# A nanobody against a Shewanella acyl carrier protein

The starting design was a 112-residue nanobody (VHH), modelled with all three CDR loops against a helix and neighboring loops of an acyl carrier protein from Shewanella. Residues are numbered sequentially along each chain, not by an antibody scheme.

Target sequence: MLNTNLENEVVHTIVAEVLNKSVDDIDLNTKIINYGIDSIQVLDIIGRIRRYYELNDFRVDLANMTIAELDEKIINILSL

Starting design: EVQLVESGGGLVQAGGSLRLSCVASGIDLDDKLLAWYRQPPGNERDWVATIVYESKFYADSVKGRFTVSRDNAKNTLYLQMNSLEPEDTATYYCWDFDEDIWGQGTLVTVSS

The two are predicted to dock like this:
Amino acid sequence: MLNTNLENEVVHTIVAEVLNKSVDDIDLNTKIINYGIDSIQVLDIIGRIRRYYELNDFRVDLANMTIAELDEKIINILSL
Amino acid sequence: EVQLVESGGGLVQAGGSLRLSCVASGIDLDDKLLAWYRQPPGNERDWVATIVYESKFYADSVKGRFTVSRDNAKNTLYLQMNSLEPEDTATYYCWDFDEDIWGQGTLVTVSS
Repeated sequence: MLNTNLENEVVHTIVAEVLNKSVDDIDLNTKIINYGIDSIQVLDIIGRIRRYYELNDFRVDLANMTIAELDEKIINILSL
Repeated sequence: EVQLVESGGGLVQAGGSLRLSCVASGIDLDDKLLAWYRQPPGNERDWVATIVYESKFYADSVKGRFTVSRDNAKNTLYLQMNSLEPEDTATYYCWDFDEDIWGQGTLVTVSS
């Protein structure tokens, strides 16, 4: 049921799109704040994740997380 | 039923300080994505500050002078405004991203 394959990298793609960068330019283990994200971009990413995974009240401290941590959080939410 | 109510606005001289409050009812502000906006007279609403858990974001024009915070026990969002300038004159609004609701606003007037 739950897809834990990081090769799909939906979150990686969403973050890259919102930051207007190639996925190859975004390291999975760097805190998102280090790419110069602003609050509009944080909220945009959260909204896209909510829409894709159908998570109506998904809320995280996104800027202080890495993409790897964000993926893990989402996988844990979906496994419940 | 769900309401946000701002308070703490008023008239202050340049260089002064004010603390704005936004009290929520009908919802719990804990872990909500919250922001302050302001609308100068005759202008569009401008973003001021956002708080997402421990992450705080500020418009360049207020960095170092304004601090956003939340007190979950009082269900209240705060904006501490220091070193106020006449350009900070505006009606200040709090906004809840999750519920897409706004308060009625509180007027801040900074005289030179």

In CDR1, the binder's D31 formed a salt bridge and a backbone hydrogen bond with target R59, K32 sat near that same positive charge, and L33 lay against target L43 and I46. In CDR2, T50 hydrogen-bonded to target S39, F57 covered target D38, S39 and V42, and Y53, E54 and S55 followed the target loop from R59 to N64. In CDR3, W95 and F97 rested on target L43, while D98 paired with target R50 and R59.

All structures and outcomes here are computed predictions, and none has been checked by experiment. Each trial mutated the current lead, initially the starting design, and was compared with it.

## The CDR1 edge and CDR3

Trial 1 made D28E at a binder position with no steady target contact. The predicted effect was neutral, and the current lead was kept. Glutamate made no steady contact either, so its extra methylene presumably had nothing to reach.

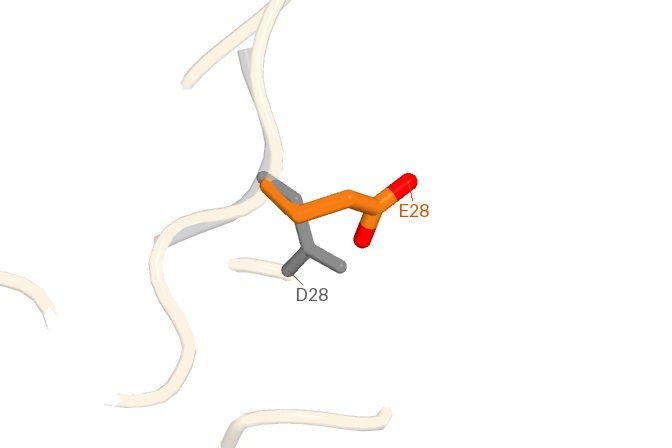
D28E, with the old side chain gray and the new one orange; target residues, blue in these close-ups, are too distant to appear here. Dashes in these pictures mark polar contacts in a single prediction; only those that persist from model to model count as bonds in the text.

Trial 2 made F97E, replacing a binder ring that rested on target L43. The variant scored above the starting design and became the current lead. E97 only grazed L43, and the whole pose shifted. Binder D30 and D31 gained salt bridges to target R59 and R50, respectively, and binder L33 met target S39. Binder K32 moved away from R59, while the hydrogen bonds from D31 to R59 and T50 to S39 were lost. The benefit may have come from this reseating more than from any contact of the glutamate.

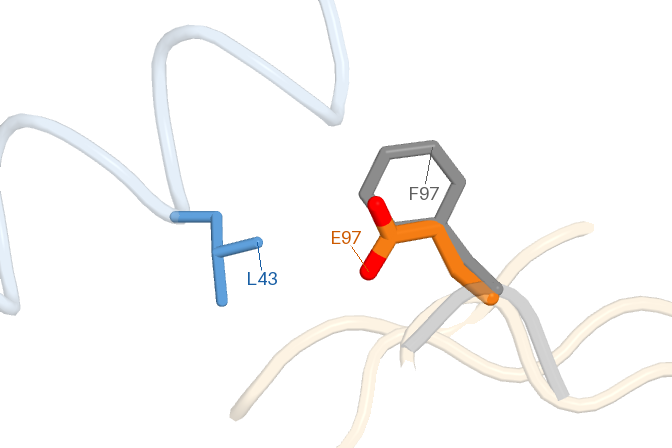
F97E beside target L43, with the old binder superimposed on the new pose.

## CDR2 along the target helix and loop

Trial 3 made Y53G. In the shifted pose, the binder's tyrosine lay against target L43, I46 and R50. The predicted effect was strongly negative, and the variant could not be placed with confidence. Glycine has no side chain, so it probably left this largely nonpolar patch uncovered and may also have loosened the loop.

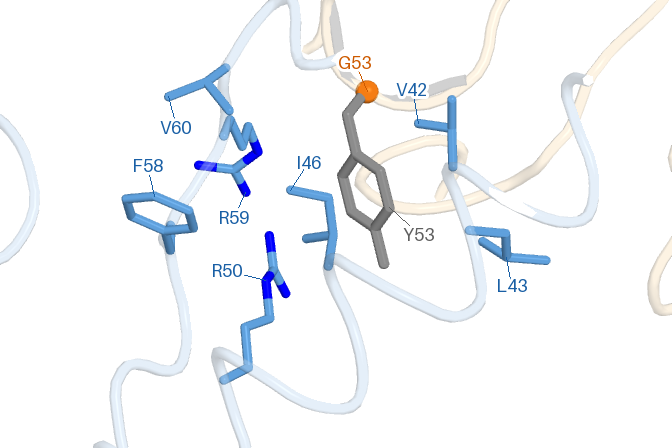
Y53G, overlaid on the earlier pose, near target L43, I46, R50 and R59.

Trial 4 put methionine in place of the same ring, as Y53M. It ranked far lower than the current lead, again without a reliable pose. Methionine is hydrophobic but narrow and flexible, which suggests that the site needed a broad, rigid surface as well as nonpolar character.

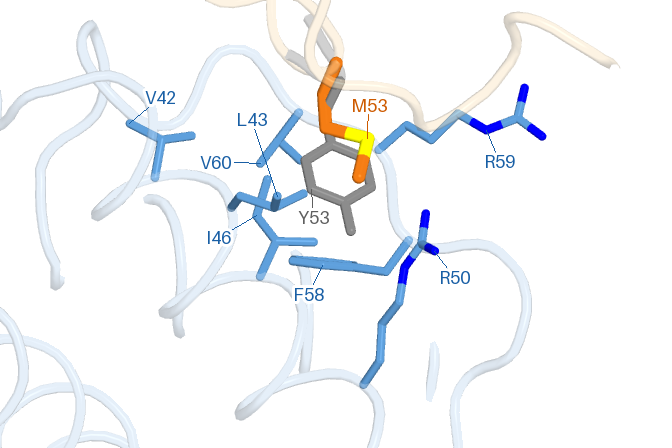
Y53M among target residues including L43, I46 and R50.

Trial 5 combined E54D and S55A. Binder E54 had lain along target R59, V60 and D61, with a backbone-to-backbone hydrogen bond to V60, and S55 had hydrogen-bonded to target D61 and the backbone of L62. The pair was computed to be highly unfavorable, and the binding mode became uncertain. Aspartate shortens the reach and alanine removes a hydroxyl, but either change, or both, could have been responsible.

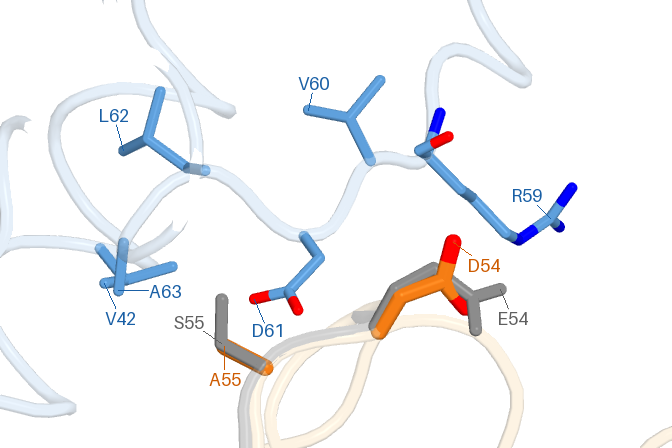
E54D and S55A, overlaid on the earlier pose, beside target R59, V60, D61 and L62.

Trial 6 changed only the glutamate lying along target R59 to D61, with E54Y. This scored far below the current lead. Tyrosine touched the same three residues, and binder Y53 gained contact with R59, but the backbone hydrogen bond to target V60 disappeared. The ring may have disturbed the alignment of the two backbones, and it also removed a negative charge near the arginine.

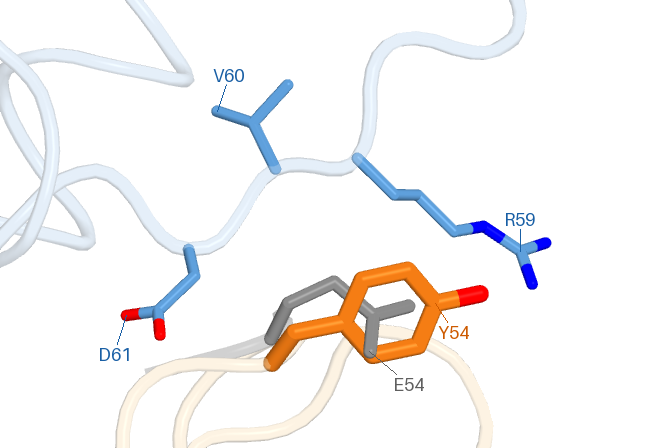
E54Y against target R59, V60 and D61.

## CDR1 against the helix

Trial 7 made L33Q, where the binder's leucine sat against target S39, I40 and L43. The result was a large negative predicted effect, with no trustworthy placement. Glutamine is similar in size, but its amide needs hydrogen-bond partners that the side chains of I40 and L43 cannot supply.

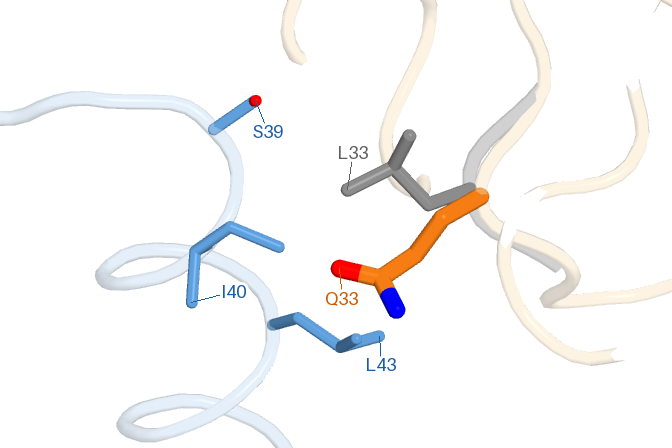
L33Q, overlaid on the earlier pose, facing target S39, I40 and L43.

Trial 8 offered the same helical patch a tyrosine, through L33Y. The variant ranked much lower and had no well-defined pose. Taken with the glutamine result, this suggested a space suited to a compact, nonpolar side chain, which a long ring with a polar tip would crowd.

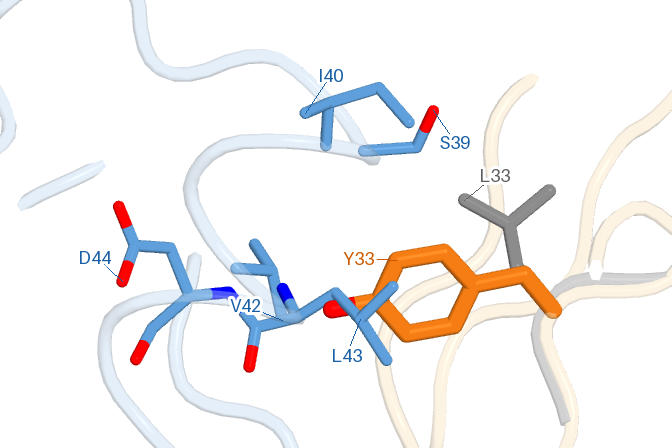
L33Y, overlaid on the earlier pose, near target S39, I40, L43 and D44.

## The helix and the D61 loop

Trial 9 paired L33F with S55R, altering both the binder's contact with target S39, I40 and L43 and its hydrogen bonds to target D61 and L62. The combination was computed to be very unfavorable, and no dependable complex emerged. Both residues grew, so crowding at either site was plausible, and this trial could not separate them.

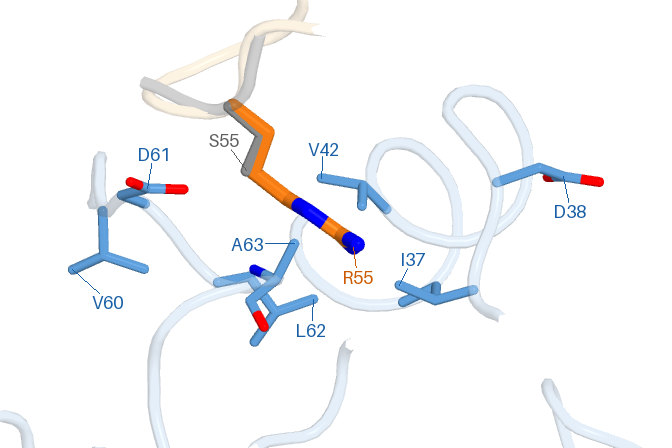
S55R from the paired mutation, overlaid on the earlier pose, near target V42, D61 and L62.

Trial 10 made S55D alone, replacing the binder hydroxyl beside target D61 and L62. It scored well below the current lead and lacked a credible pose. Aspartate is normally charged and cannot donate a hydrogen bond, so it probably exchanged an attraction to D61 for repulsion.

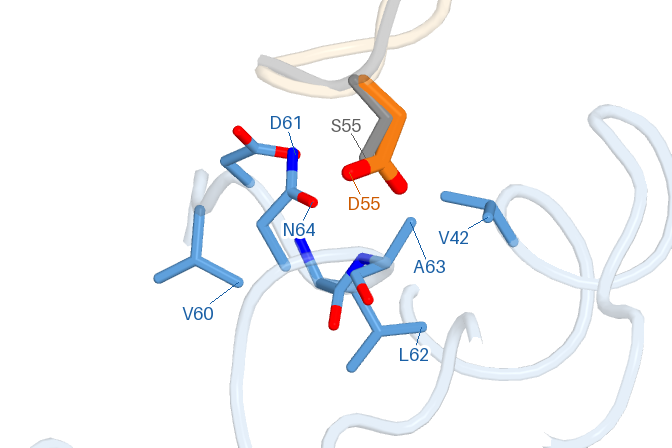
S55D, overlaid on the earlier pose, beside target D61, L62 and A63.

Trial 11 returned to CDR3 with E97H, where the binder's glutamate only brushed target L43. The ranking was essentially unchanged, and E97 stayed. Histidine settled against target I40 instead. Since it did about as well, the earlier gain from F97E probably did not require a negative charge.

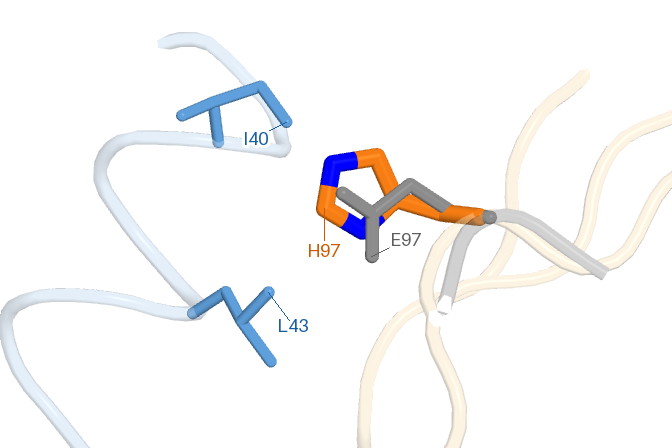
E97H near target I40 and L43.

Trial 12 made S55R by itself, at the binder serine bonded to target D61 and L62. The predicted effect was sharply negative, and the pose was left unresolved. Arginine could in principle pair with D61, but it was probably too long for a spot that serine reached at close range. This mutation was enough to account for the drop in trial 9, leaving the effect of L33F unknown.

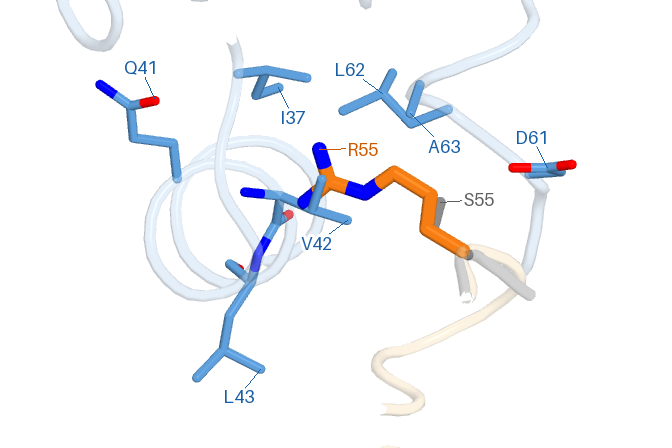
S55R, overlaid on the earlier pose, near target V42, D61, L62 and A63.

## The surface around L43 and I46

Trial 13 made Y53F, removing only the hydroxyl from the binder ring that lay on target L43, I46 and R50. The mutation was computed to be favorable and was carried forward with F97E. Phenylalanine kept all three contacts. Unlike glycine and methionine, it preserved the flat aromatic face, and it may have avoided the cost of burying a polar group, though the contacts themselves showed no difference.

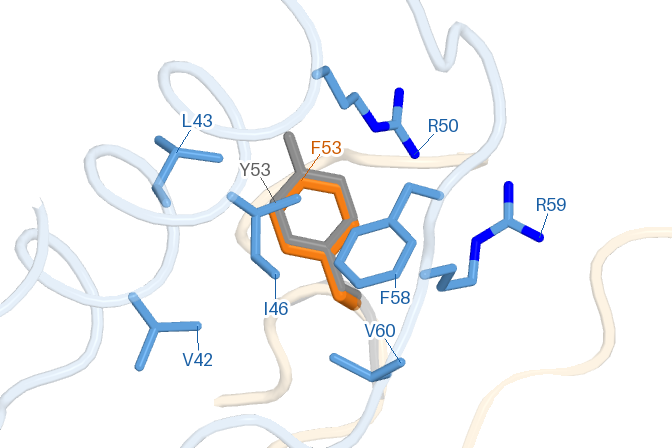
Y53F against target L43, I46 and R50.

Trial 14 combined L33I and D98S. In the current lead, binder L33 touched target S39 and I40, and D98 had no steady partner. The double mutant ranked higher and became the current lead.

The pose shifted again. Binder I33 now lay against target L43 and R59, and S98 lightly touched R59. Binder D31 regained its backbone hydrogen bond to R59 but lost its salt bridge to target R50, and K32 returned to the vicinity of R59. Binder F53 gained target V60, while V52 left target S39 and L43. Isoleucine is compact and nonpolar, consistent with the earlier results at position 33, and serine removed an unpaired charge, but neither could be credited separately.

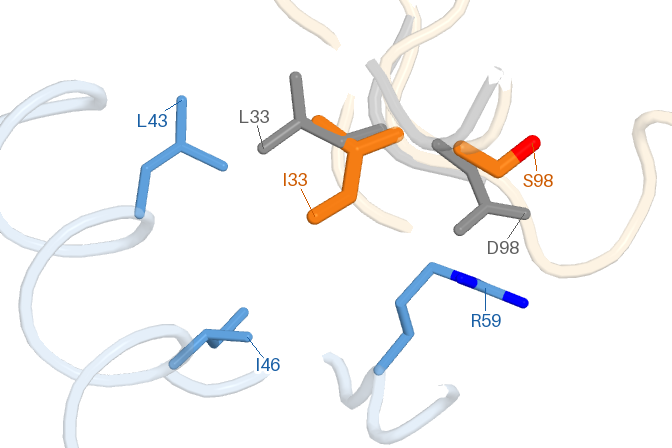
L33I and D98S near target L43, I46 and R59, with the old binder superimposed on the new pose.

## Around R59 and D61

Trial 15 introduced S55E and F57P. Binder S55 was hydrogen-bonded to target D61, and F57 covered target D38, S39 and V42. The pair scored far below the current lead, with no convincing docked arrangement. Glutamate would bring a like charge toward D61, while proline would remove the aromatic cover and constrain the backbone. Their separate costs remained unknown.

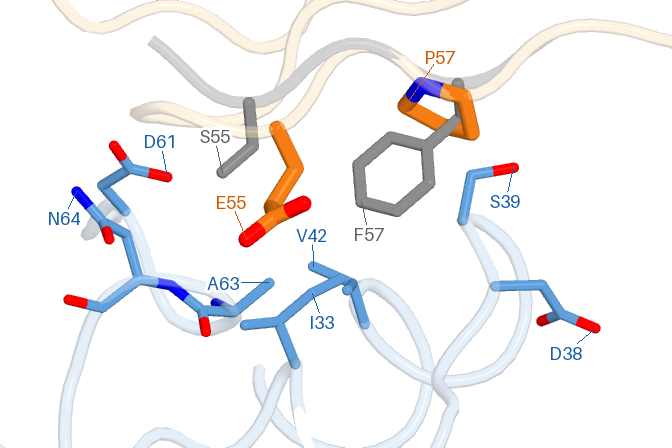
S55E and F57P, overlaid on the earlier pose, near target D38, S39, V42 and D61.

Trial 16 made K32W, replacing the binder lysine that sat close to the positive charge of target R59. The change was computed to be strongly unfavorable. Tryptophan lay against target I46, R59 and V60, binder D30 gained a salt bridge to R59, and S98 gained a hydrogen bond to it. However, D31 lost its backbone hydrogen bond to R59, and binder I33 lost contact with that arginine. The bulky ring may have disrupted a fit that mattered more than the contacts it added.

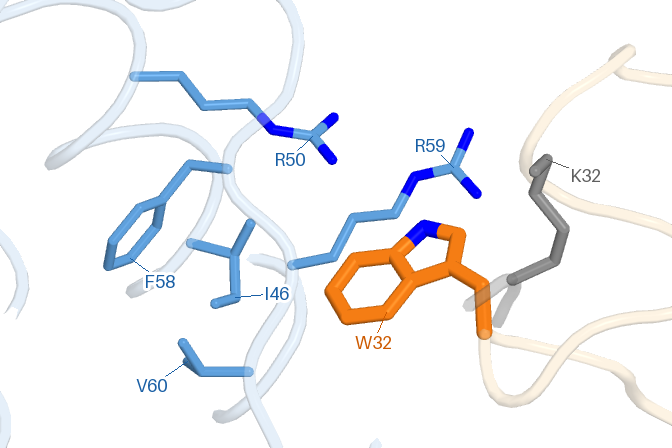
K32W beside target I46, R59 and V60.

Trial 17 added a methyl group with S98T, where the binder's serine just reached target R59. The variant ranked far lower. Threonine skimmed target L43 instead. Branching might have altered the shape of CDR3, but such faint contacts did not explain so large a drop.

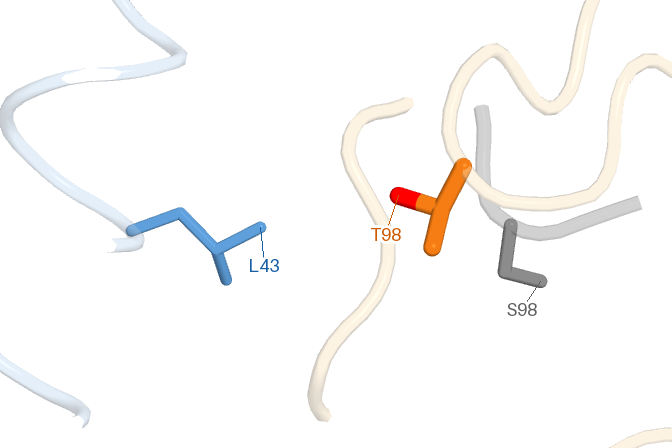
S98T near target L43, with the old binder superimposed on the new pose.

Trial 18 made S55H at the binder's hydrogen bond to target D61. Its predicted effect was large and negative. Histidine rested against the target's I33, A63 and N64, but the bond to D61 was gone, as was the backbone hydrogen bond from binder E54 to D61. As with arginine, a larger side chain seemed unable to reproduce serine's close fit.

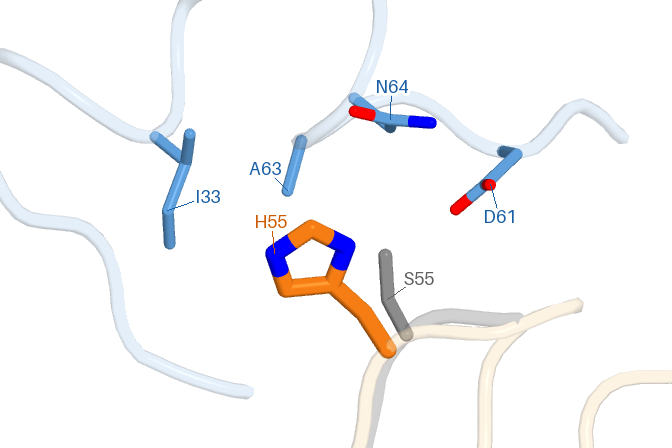
S55H among target I33, D61, A63 and N64.

## What this target wants from a binder

The best design came from trial 14 and carried L33I, Y53F, F97E and D98S. It ranked far higher than the starting design, and its interface was predicted with confidence.

Final design: EVQLVESGGGLVQAGGSLRLSCVASGIDLDDKILAWYRQPPGNERDWVATIVFESKFYADSVKGRFTVSRDNAKNTLYLQMNSLEPEDTATYYCWDESEDIWGQGTLVTVSS

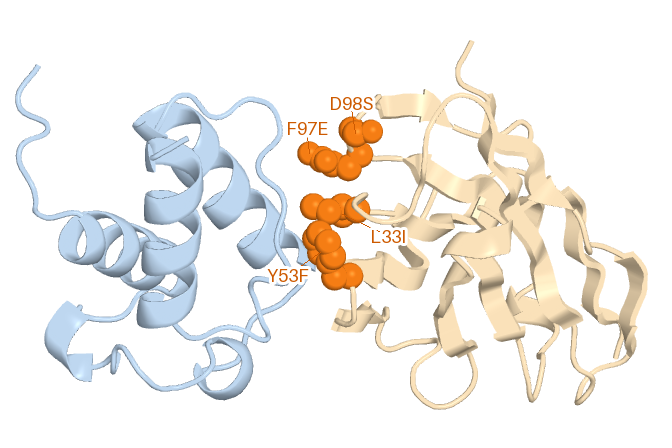
The final complex, with the target pale blue, the binder pale orange and the side chains that differ from the start shown as orange spheres.

The predictions favored closely fitted nonpolar groups at the center of the interface. Binder position 33 suited a compact aliphatic residue, finally isoleucine against target L43 and R59. Position 53 called for an aromatic ring, preferably phenylalanine, which ended up along target R59, V60 and D61. Binder F57 covered target D38, S39 and V42, and T50 rested on S39, although neither was tested alone.

Polar contacts held the target's loop. Binder D31 engaged R59 through a salt bridge and a backbone hydrogen bond, while the backbone of E54 and the small hydrogen-bonding residue S55 gripped D61. Every variant that replaced S55 ranked far lower. CDR3 position 97 appeared more tolerant: glutamate finally touched target L43 and paired with R50, but histidine had done about as well in an earlier lead.

The predictions argued against glutamine or tyrosine at binder position 33, loss of the ring at 53, large aromatics at 32 or 54, charged or bulky residues at 55, and threonine at 98. They favored preserving the backbone hydrogen bonds to the target's R59 to D61 stretch over adding bulk to gain new contacts.